Student: The target is a pyridoxamine 5'-phosphate oxidase putative domain-containing protein from Actinomycetota.

Target sequence: MTVTIPPEVSTFLAGKPVMGSAEQVVPLLTIDSNGFPHACLLSRAQLDATDTEVRAAITSWGTRENLRNHGVALILVTLGDTVHHLKVGVLHAHDENRVLLVAFELIAYKSDSLGIEIQPMTFLAGPWISSLEHWDETAIMLRSLGDR

Starting minibinder: GIILKIFLLDAGMLLIIILQPIDPDDPSKYKVTVTFIDKEDPDNIEVVELILDSLEEAEQVVNTVKNRYLN

Modelled complex:
């Protein structure tokens, strides 16, 4: 049985931030060398998804090292009253100097709902963070990752 | 003044962050320059420059770059 990403989650991960709007912080948790969870804070600007993959552009050197040592992660997506838990494993990764481009397969999925609206961590999407992190180029690189 | 931060990401990669007023005699705008230096790939040196309207914003950018890459 293939574990699949709920369509609303993959649609969210494939979307792009809207300038001037609150954008959800999407934690990506890895396992550090001491066995503790390590949090990398992403947004949809550093994420993409297909029918079969979750993709991430990772700048955090600690997270990149953790993934090289133990190629699993937990991605948390909040939609409405639900937090979606995506347990993912590295399929392949490509070092583009500034970023590590990672394609993940979904290993396991779980959801947890409050039954009422959840207000996730957010930040205001703006031009300086978009410029600093090359959001347009990142989206292109992630979309093209399947051709590698 | 000028703030300079240098971080070693690994043996061949450096992250350099420079915060400076655009005009040293008129500190109304600040430039933050972020440079990635890879000794093994000299054609792939990346430089990002941002112009900010306050020291507070410029310092926020420096902290954001540090946190985003070094965490």
């Amino acid at each position: 049985m293939t574990v699949t990403i709920p369509p609303e989650v993959s649609t969210f991960l494939a979307g792009k931030p809207v300038m001037g709007s609150a954008e959800q912080v999407v934690p990506l948790l890895t396992i550090d060398s001491n066995g503790f969870p390590h949090a990398c804070l992403l947004s949809r600007a550093q994420l993409d998804a297909t029918d079969t993959e979750v993709r991430a552009a990772i700048t955090s050197w600690g997270t990149r090292e953790n993934l090289r040592n133990h190629g699993v992660a937990l991605i948390l997506v909040t939609l409405g009253d639900t937090v979606h838990h995506l347990k993912v494993g590295v399929l392949h990764a490509h070092d583009e100097n500034r970023v590590l481009l990672v394609a993940f397969e979904l290993i396991a999925y779980k959801s947890d709902s409050l039954g009422i609206e959840i207000q996730p961590m957010t930040f205001l999407a703006g031009p300086w963070i978009s410029s600093l992190e090359h959001w347009d180029e990142t989206a292109i690189m992630l979309r093209s990752l399947g051709d590698r | 003044g000028i703030i300079l931060k240098i971080f070693l990401l690994d043996a061949g990669m450096l992250l350099i962050i420079i915060l400076q007023p655009i005009d040293p005699d008129d500190p109304s705008k600040y430039k933050v320059t972020v440079t990635f230096i890879d000794k093994e790939d000299p054609d792939n040196i990346e430089v990002v420059e941002l112009i900010l309207d306050s020291l507070e914003e410029a310092e926020q950018v420096v902290n954001t770059v540090k946190n985003r890459y070094l965490n």

Tutor: Every structure and binding outcome here is a prediction, with no measurement behind it.

Student: What's the effect of mutating binder Phe36 to Val?

Tutor: Negative, by prediction. Phe36, on the third strand, rests against target Arg98. Valine may cover it too poorly in this setting, but the variant has no reliable pose to check.

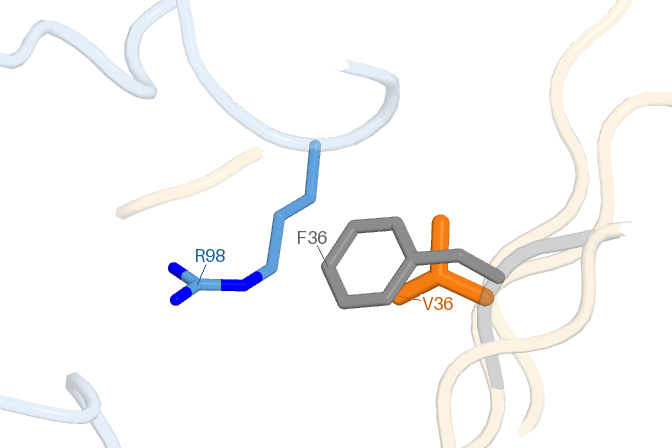
Phe36 to Val beside target Arg98, with the old side chain gray, the new orange and target residues blue. Here and below, any dashes link polar atoms that lie close in one sampled model; the discussion ignores those that don't recur across predictions.

Student: Should Glu46 to Asp be avoided?

Tutor: Not necessarily; predicted binding is about the same. On the fourth strand, the shorter acid keeps the salt bridge to target Arg98 but stops packing against it. The starting design remains the current lead.

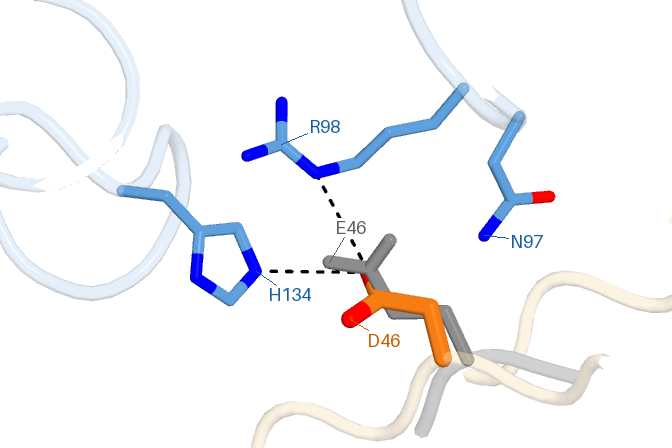
Glu46 to Asp near target Asn97, Arg98 and His134.

Student: Do Leu9 to Ile and Arg68 to Ala do anything to binding?

Tutor: Yes, they're predicted to weaken it. Binder Leu9, on the first strand, touches target Trp61. The binder's helical Arg68 pairs with target Glu133 and hydrogen-bonds to target Leu41's backbone. Alanine can do neither, but the pose is uncertain and either mutation could be responsible.

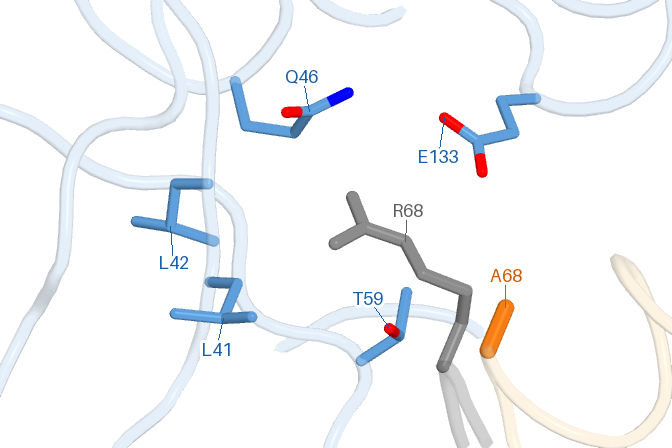
Binder Arg68 to Ala near target Leu41, Thr59 and Glu133.

Student: What consequence do Asp10 to Gly and Ala11 to Asp have?

Tutor: Predicted binding becomes stronger, and both carry forward. Binder position 10 trades packing against target Trp61 for a backbone hydrogen bond to it. Loop position 11, previously without a steady contact, gains a salt bridge to the target's own Arg68, though near the like-charged target Asp95. Either gain could help.

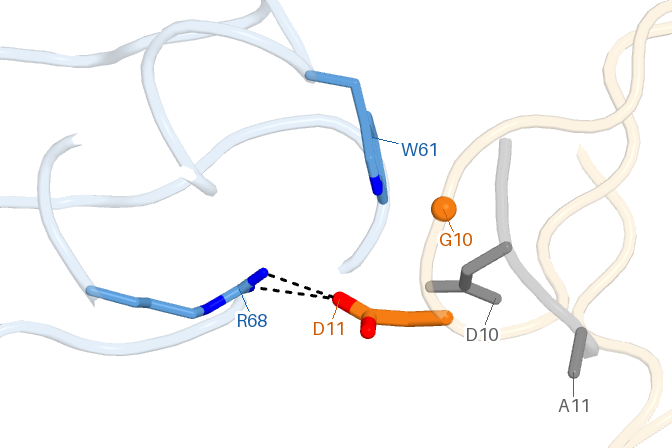
Asp10 to Gly and Ala11 to Asp beside target Trp61 and Arg68.

Student: Do Glu46 to Asp and Arg68 to Val make this a weaker binder?

Tutor: Yes, far weaker in the prediction, with no dependable pose. Valine cannot keep arginine's salt bridge to target Glu133, which may matter here, while the acid facing target Arg98 also shortens.

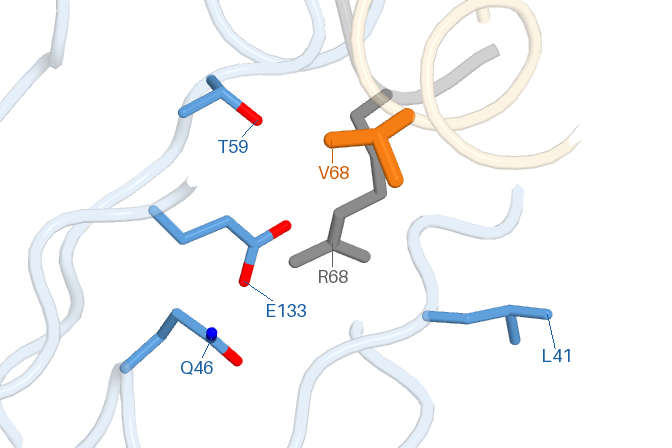
Binder Arg68 to Val near target Leu41, Thr59 and Glu133.

Student: Do Asn44 to Asp and Arg68 to Val undermine the current lead?

Tutor: Yes, predicted binding falls sharply, and the pose is again unresolved. The binder's loop residue Asn44 only grazes target Asn97. The shared mutation suggests that this particular lead depends on its arginine.

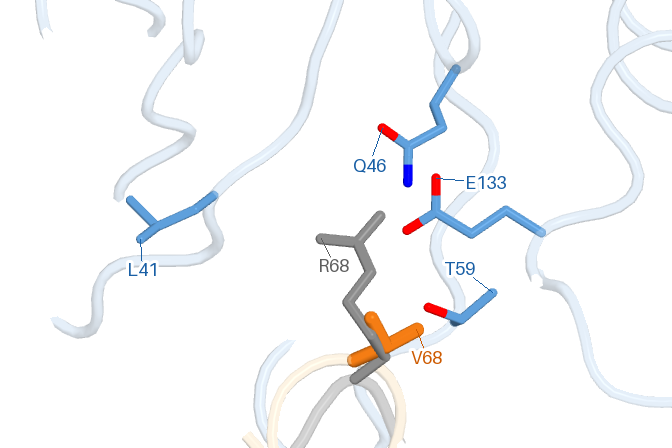
Binder Arg68 to Val beside target Leu41, Gln46, Thr59 and Glu133.

Student: What's the effect of Phe36 to Val, Glu46 to Asp and Val65 to Ala together?

Tutor: Strongly positive, as modelled, and all three join the current lead. Binder Val36 still meets target Arg98, while Asp46 keeps that salt bridge and adds packing and a hydrogen bond with target His134. Ala65, on the binder's helix, retains contact with target Leu132, which binder Val34 now reaches too. Smaller side chains may let the surfaces settle together, although neither of the first two mutations helps alone in the starting design.

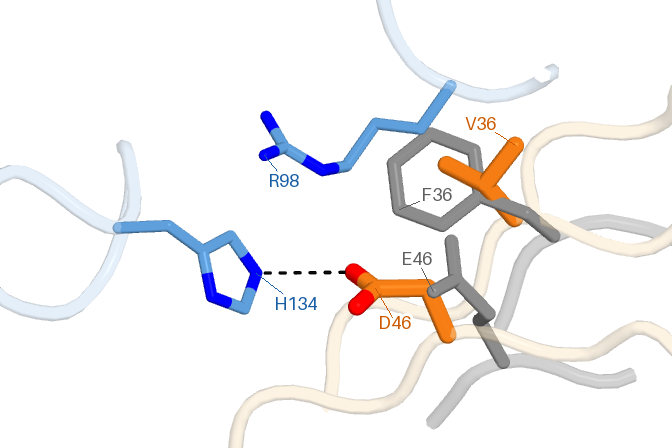
Glu46 to Asp and Phe36 to Val beside target Arg98 and His134.

Student: Should the combination of Val34 to Ile, Asn44 to His and Asp46 to Glu be avoided?

Tutor: Yes, computed binding drops steeply. Ile34 still touches target Leu132, but His44 loses asparagine's hydrogen bond to target Asn97, and Glu46 holds target Arg98 while losing target His134. Those missing bonds plausibly contribute.

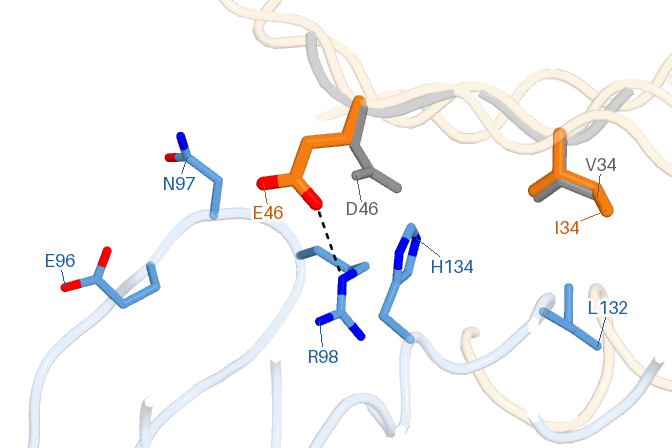
Asp46 to Glu and Val34 to Ile near target Arg98, Leu132 and His134.

Student: Do Met13 to Asp and Asp46 to Glu change binding at all?

Tutor: Yes, they greatly weaken it in the prediction, leaving no trustworthy pose. Met13, on the binder's second strand, lies against target Trp61 and Asn97, where a short acid probably replaces its greasy surface poorly. Glu46 may again forfeit target His134.

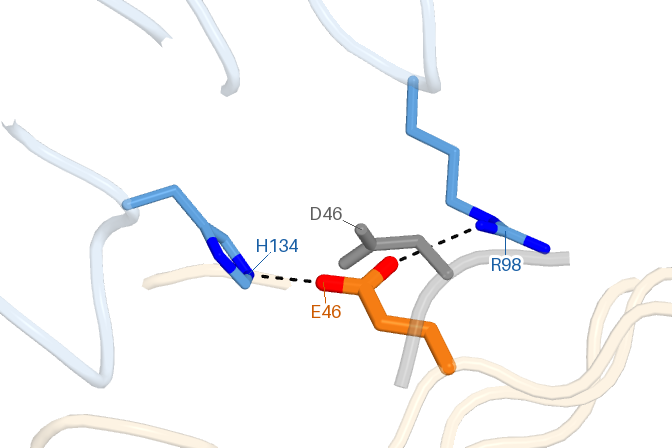
Asp46 to Glu beside target Arg98 and His134.

Student: What follows from Leu50 to Asn and Val61 to Phe?

Tutor: Modelled binding becomes weaker. On the binder's helix, Phe61 keeps target Trp128 and adds target Leu132, as does binder Val48 for the latter. But Asn50, on the fourth strand, nearly loses leucine's contact with that tryptophan. Giving up this hydrophobic packing may outweigh the gains.

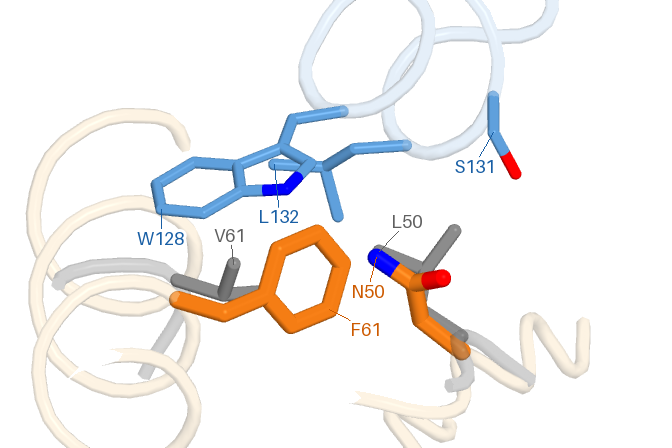
Val61 to Phe and Leu50 to Asn near target Trp128, Ser131 and Leu132.

Student: I wonder whether Glu57 to Val and Arg68 to Val make a weaker binder.

Tutor: Not weaker; predicted to be stronger, in fact, so both carry forward. Binder Val68 loses arginine's bonds to target Leu41 and Glu133, but packs against target Thr59 and Glu133 and keeps backbone hydrogen bonds with target Thr59 and Ser60. Helix position 57 only skims target Trp128 before and after. The contacts don't explain the contrast with earlier rounds; the remodelled interface or Val57 may make arginine dispensable.

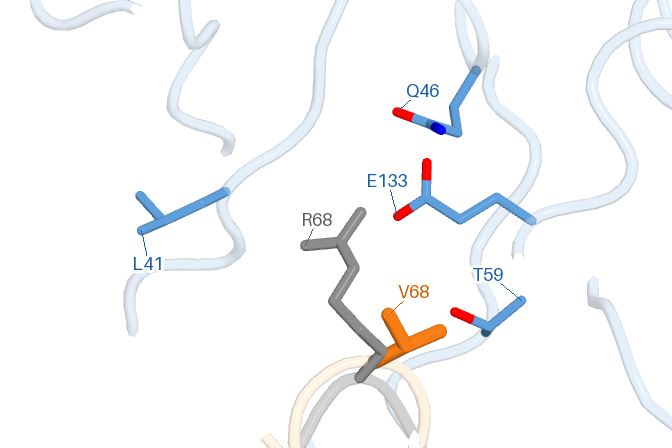
Binder Arg68 to Val near target Leu41, Thr59 and Glu133.

Student: Do Val48 to Ile, Leu50 to Met and Val68 to Arg undermine what the current lead does well?

Tutor: Yes, severely, by prediction. Ile48 keeps target His134, Met50 adds target Leu132 to Trp128, and the arginine regains its old bonds. However, binder Asp46 loses its salt bridge to target Arg98. Perhaps the added bulk shifts the fit.

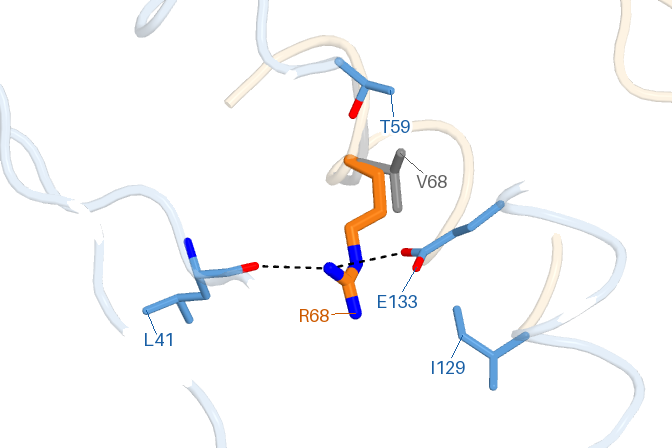
Binder Val68 to Arg near target Leu41, Thr59 and Glu133.

Student: What's the effect of Asp46 to Ser?

Tutor: Negative, heavily so in the prediction. Aspartate links target Arg98 and His134, whereas neutral serine cannot form the salt bridge. No convincing pose emerges, but this lone mutation suggests that the charge matters.

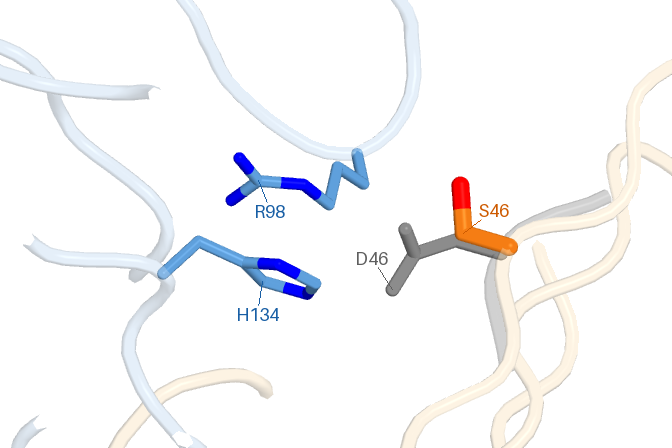
Asp46 to Ser, overlaid on the earlier pose, beside target Arg98 and His134.

Student: Should Thr64 to Pro with Val68 to Asp be avoided?

Tutor: Yes, expected binding plunges, and the placement is uncertain. Binder Thr64 contacts target Trp128 and Leu132. Proline probably disrupts the helix there, while aspartate would bring a like charge toward target Glu133.

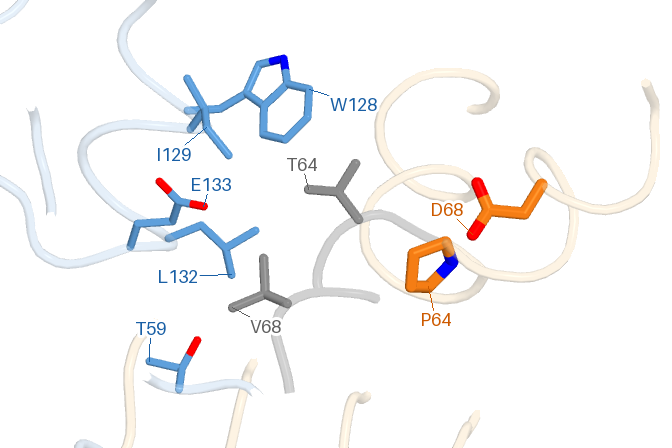
Val68 to Asp and Thr64 to Pro, overlaid on the earlier pose, near target Trp128, Leu132 and Glu133.

Student: Do Val36 to Gln and Leu52 to Met do anything?

Tutor: Yes, they weaken predicted binding greatly. Longer, polar glutamine may fit poorly where valine meets target Arg98, and binder Leu52, on the fourth strand, hardly reaches target Trp128. Without a reliable pose, the cause stays open.

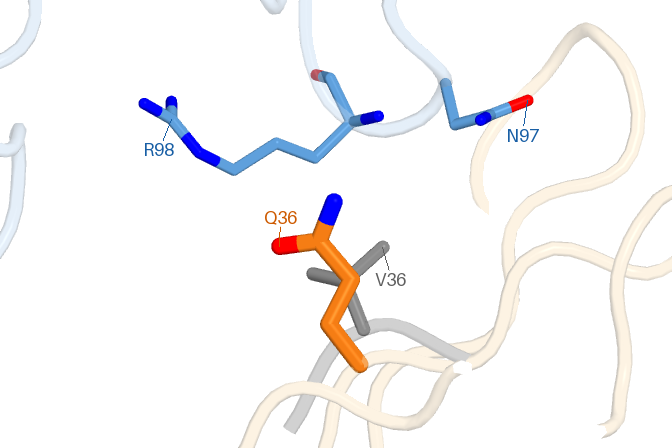
Val36 to Gln, overlaid on the earlier pose, beside target Asn97 and Arg98.

Student: What consequence do Gly10 to Phe, Val34 to Ile and Asn71 to Ser have?

Tutor: Computed binding becomes much weaker, with no settled pose. Binder Gly10 bonds through its backbone to target Trp61, as terminal Asn71 does to target Ser60 and Gly62, while Val34 touches target Leu132. Phenylalanine might crowd the tryptophan, but this round cannot separate the three.

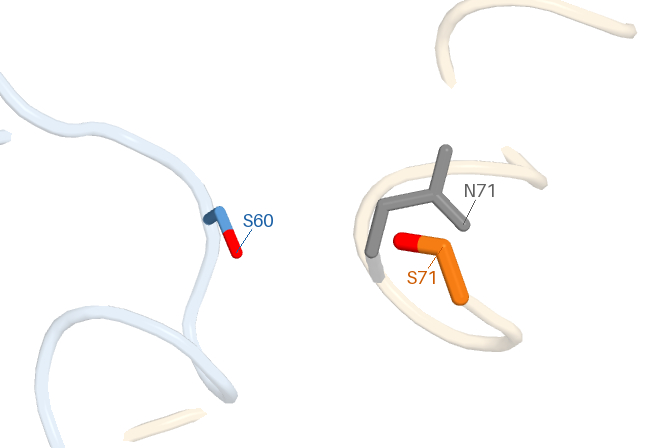
Asn71 to Ser, overlaid on the earlier pose, beside target Ser60.

Student: Does Val68 to Met make this a weaker binder?

Tutor: No, a stronger one as modelled, and the mutation stays. Methionine preserves the backbone bonds and the packing against target Thr59 and Glu133, and also reaches target Leu132. Its longer nonpolar chain probably fills the site better.

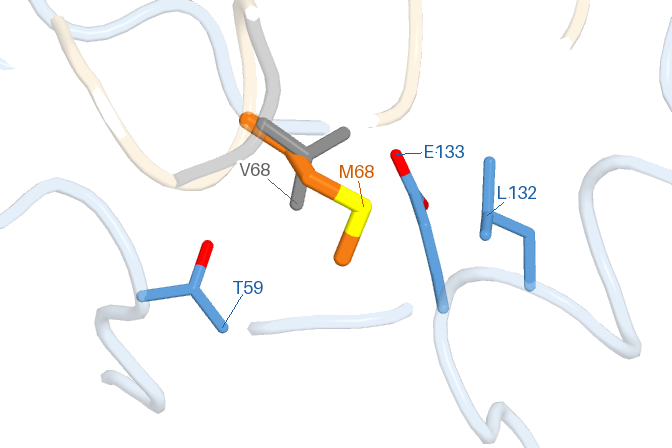
Binder Val68 to Met beside target Thr59, Leu132 and Glu133.

Student: Which design comes out best overall?

Tutor: That one, with a confidently modelled interface and far better predicted binding than the start. It carries Gly10, Asp11, Val36, Asp46, Val57, Ala65 and Met68.

Final sequence: GIILKIFLLGDGMLLIIILQPIDPDDPSKYKVTVTVIDKEDPDNIDVVELILDSLEVAEQVVNTAKNMYLN

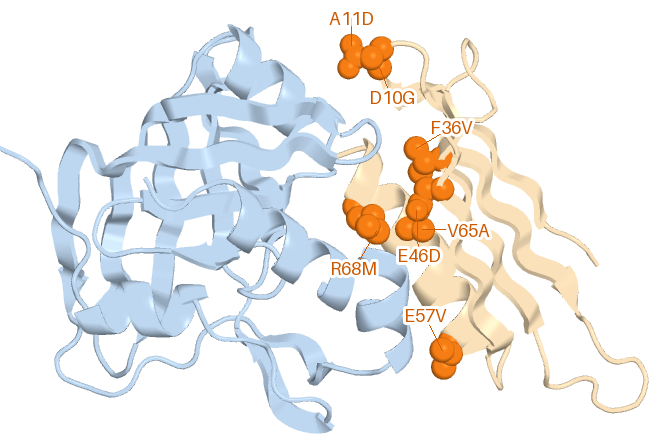
The final complex, with the target pale blue, the binder pale orange and side chains that differ from the start as orange spheres.

Student: What does this target want from a binder?

Tutor: The predictions favor a short acid at binder position 46, joining target Arg98 and His134, alongside compact Val36 and Ala65. They favor mostly nonpolar cover for target Trp128 and Leu132, from binder Val34, Leu50, Val61, Thr64 and, once the surrounding fit allows, Met68. Target Trp61 is held by binder Leu9, Gly10, Met13 and Tyr69. Binder Asp11 pairs with target Arg68, Asn44 bonds to target Asn97, and the binder's last residues make backbone bonds along target Thr59 to Gly62.

They disfavor serine at binder position 46. Less certainly, since these come with other mutations, they disfavor polar replacements at 13, 36 and 50, bulk at 10, proline at 64 and an acid at 68. Context matters too: valine at 36 or 68 accompanies a predicted loss in one background and a gain in another.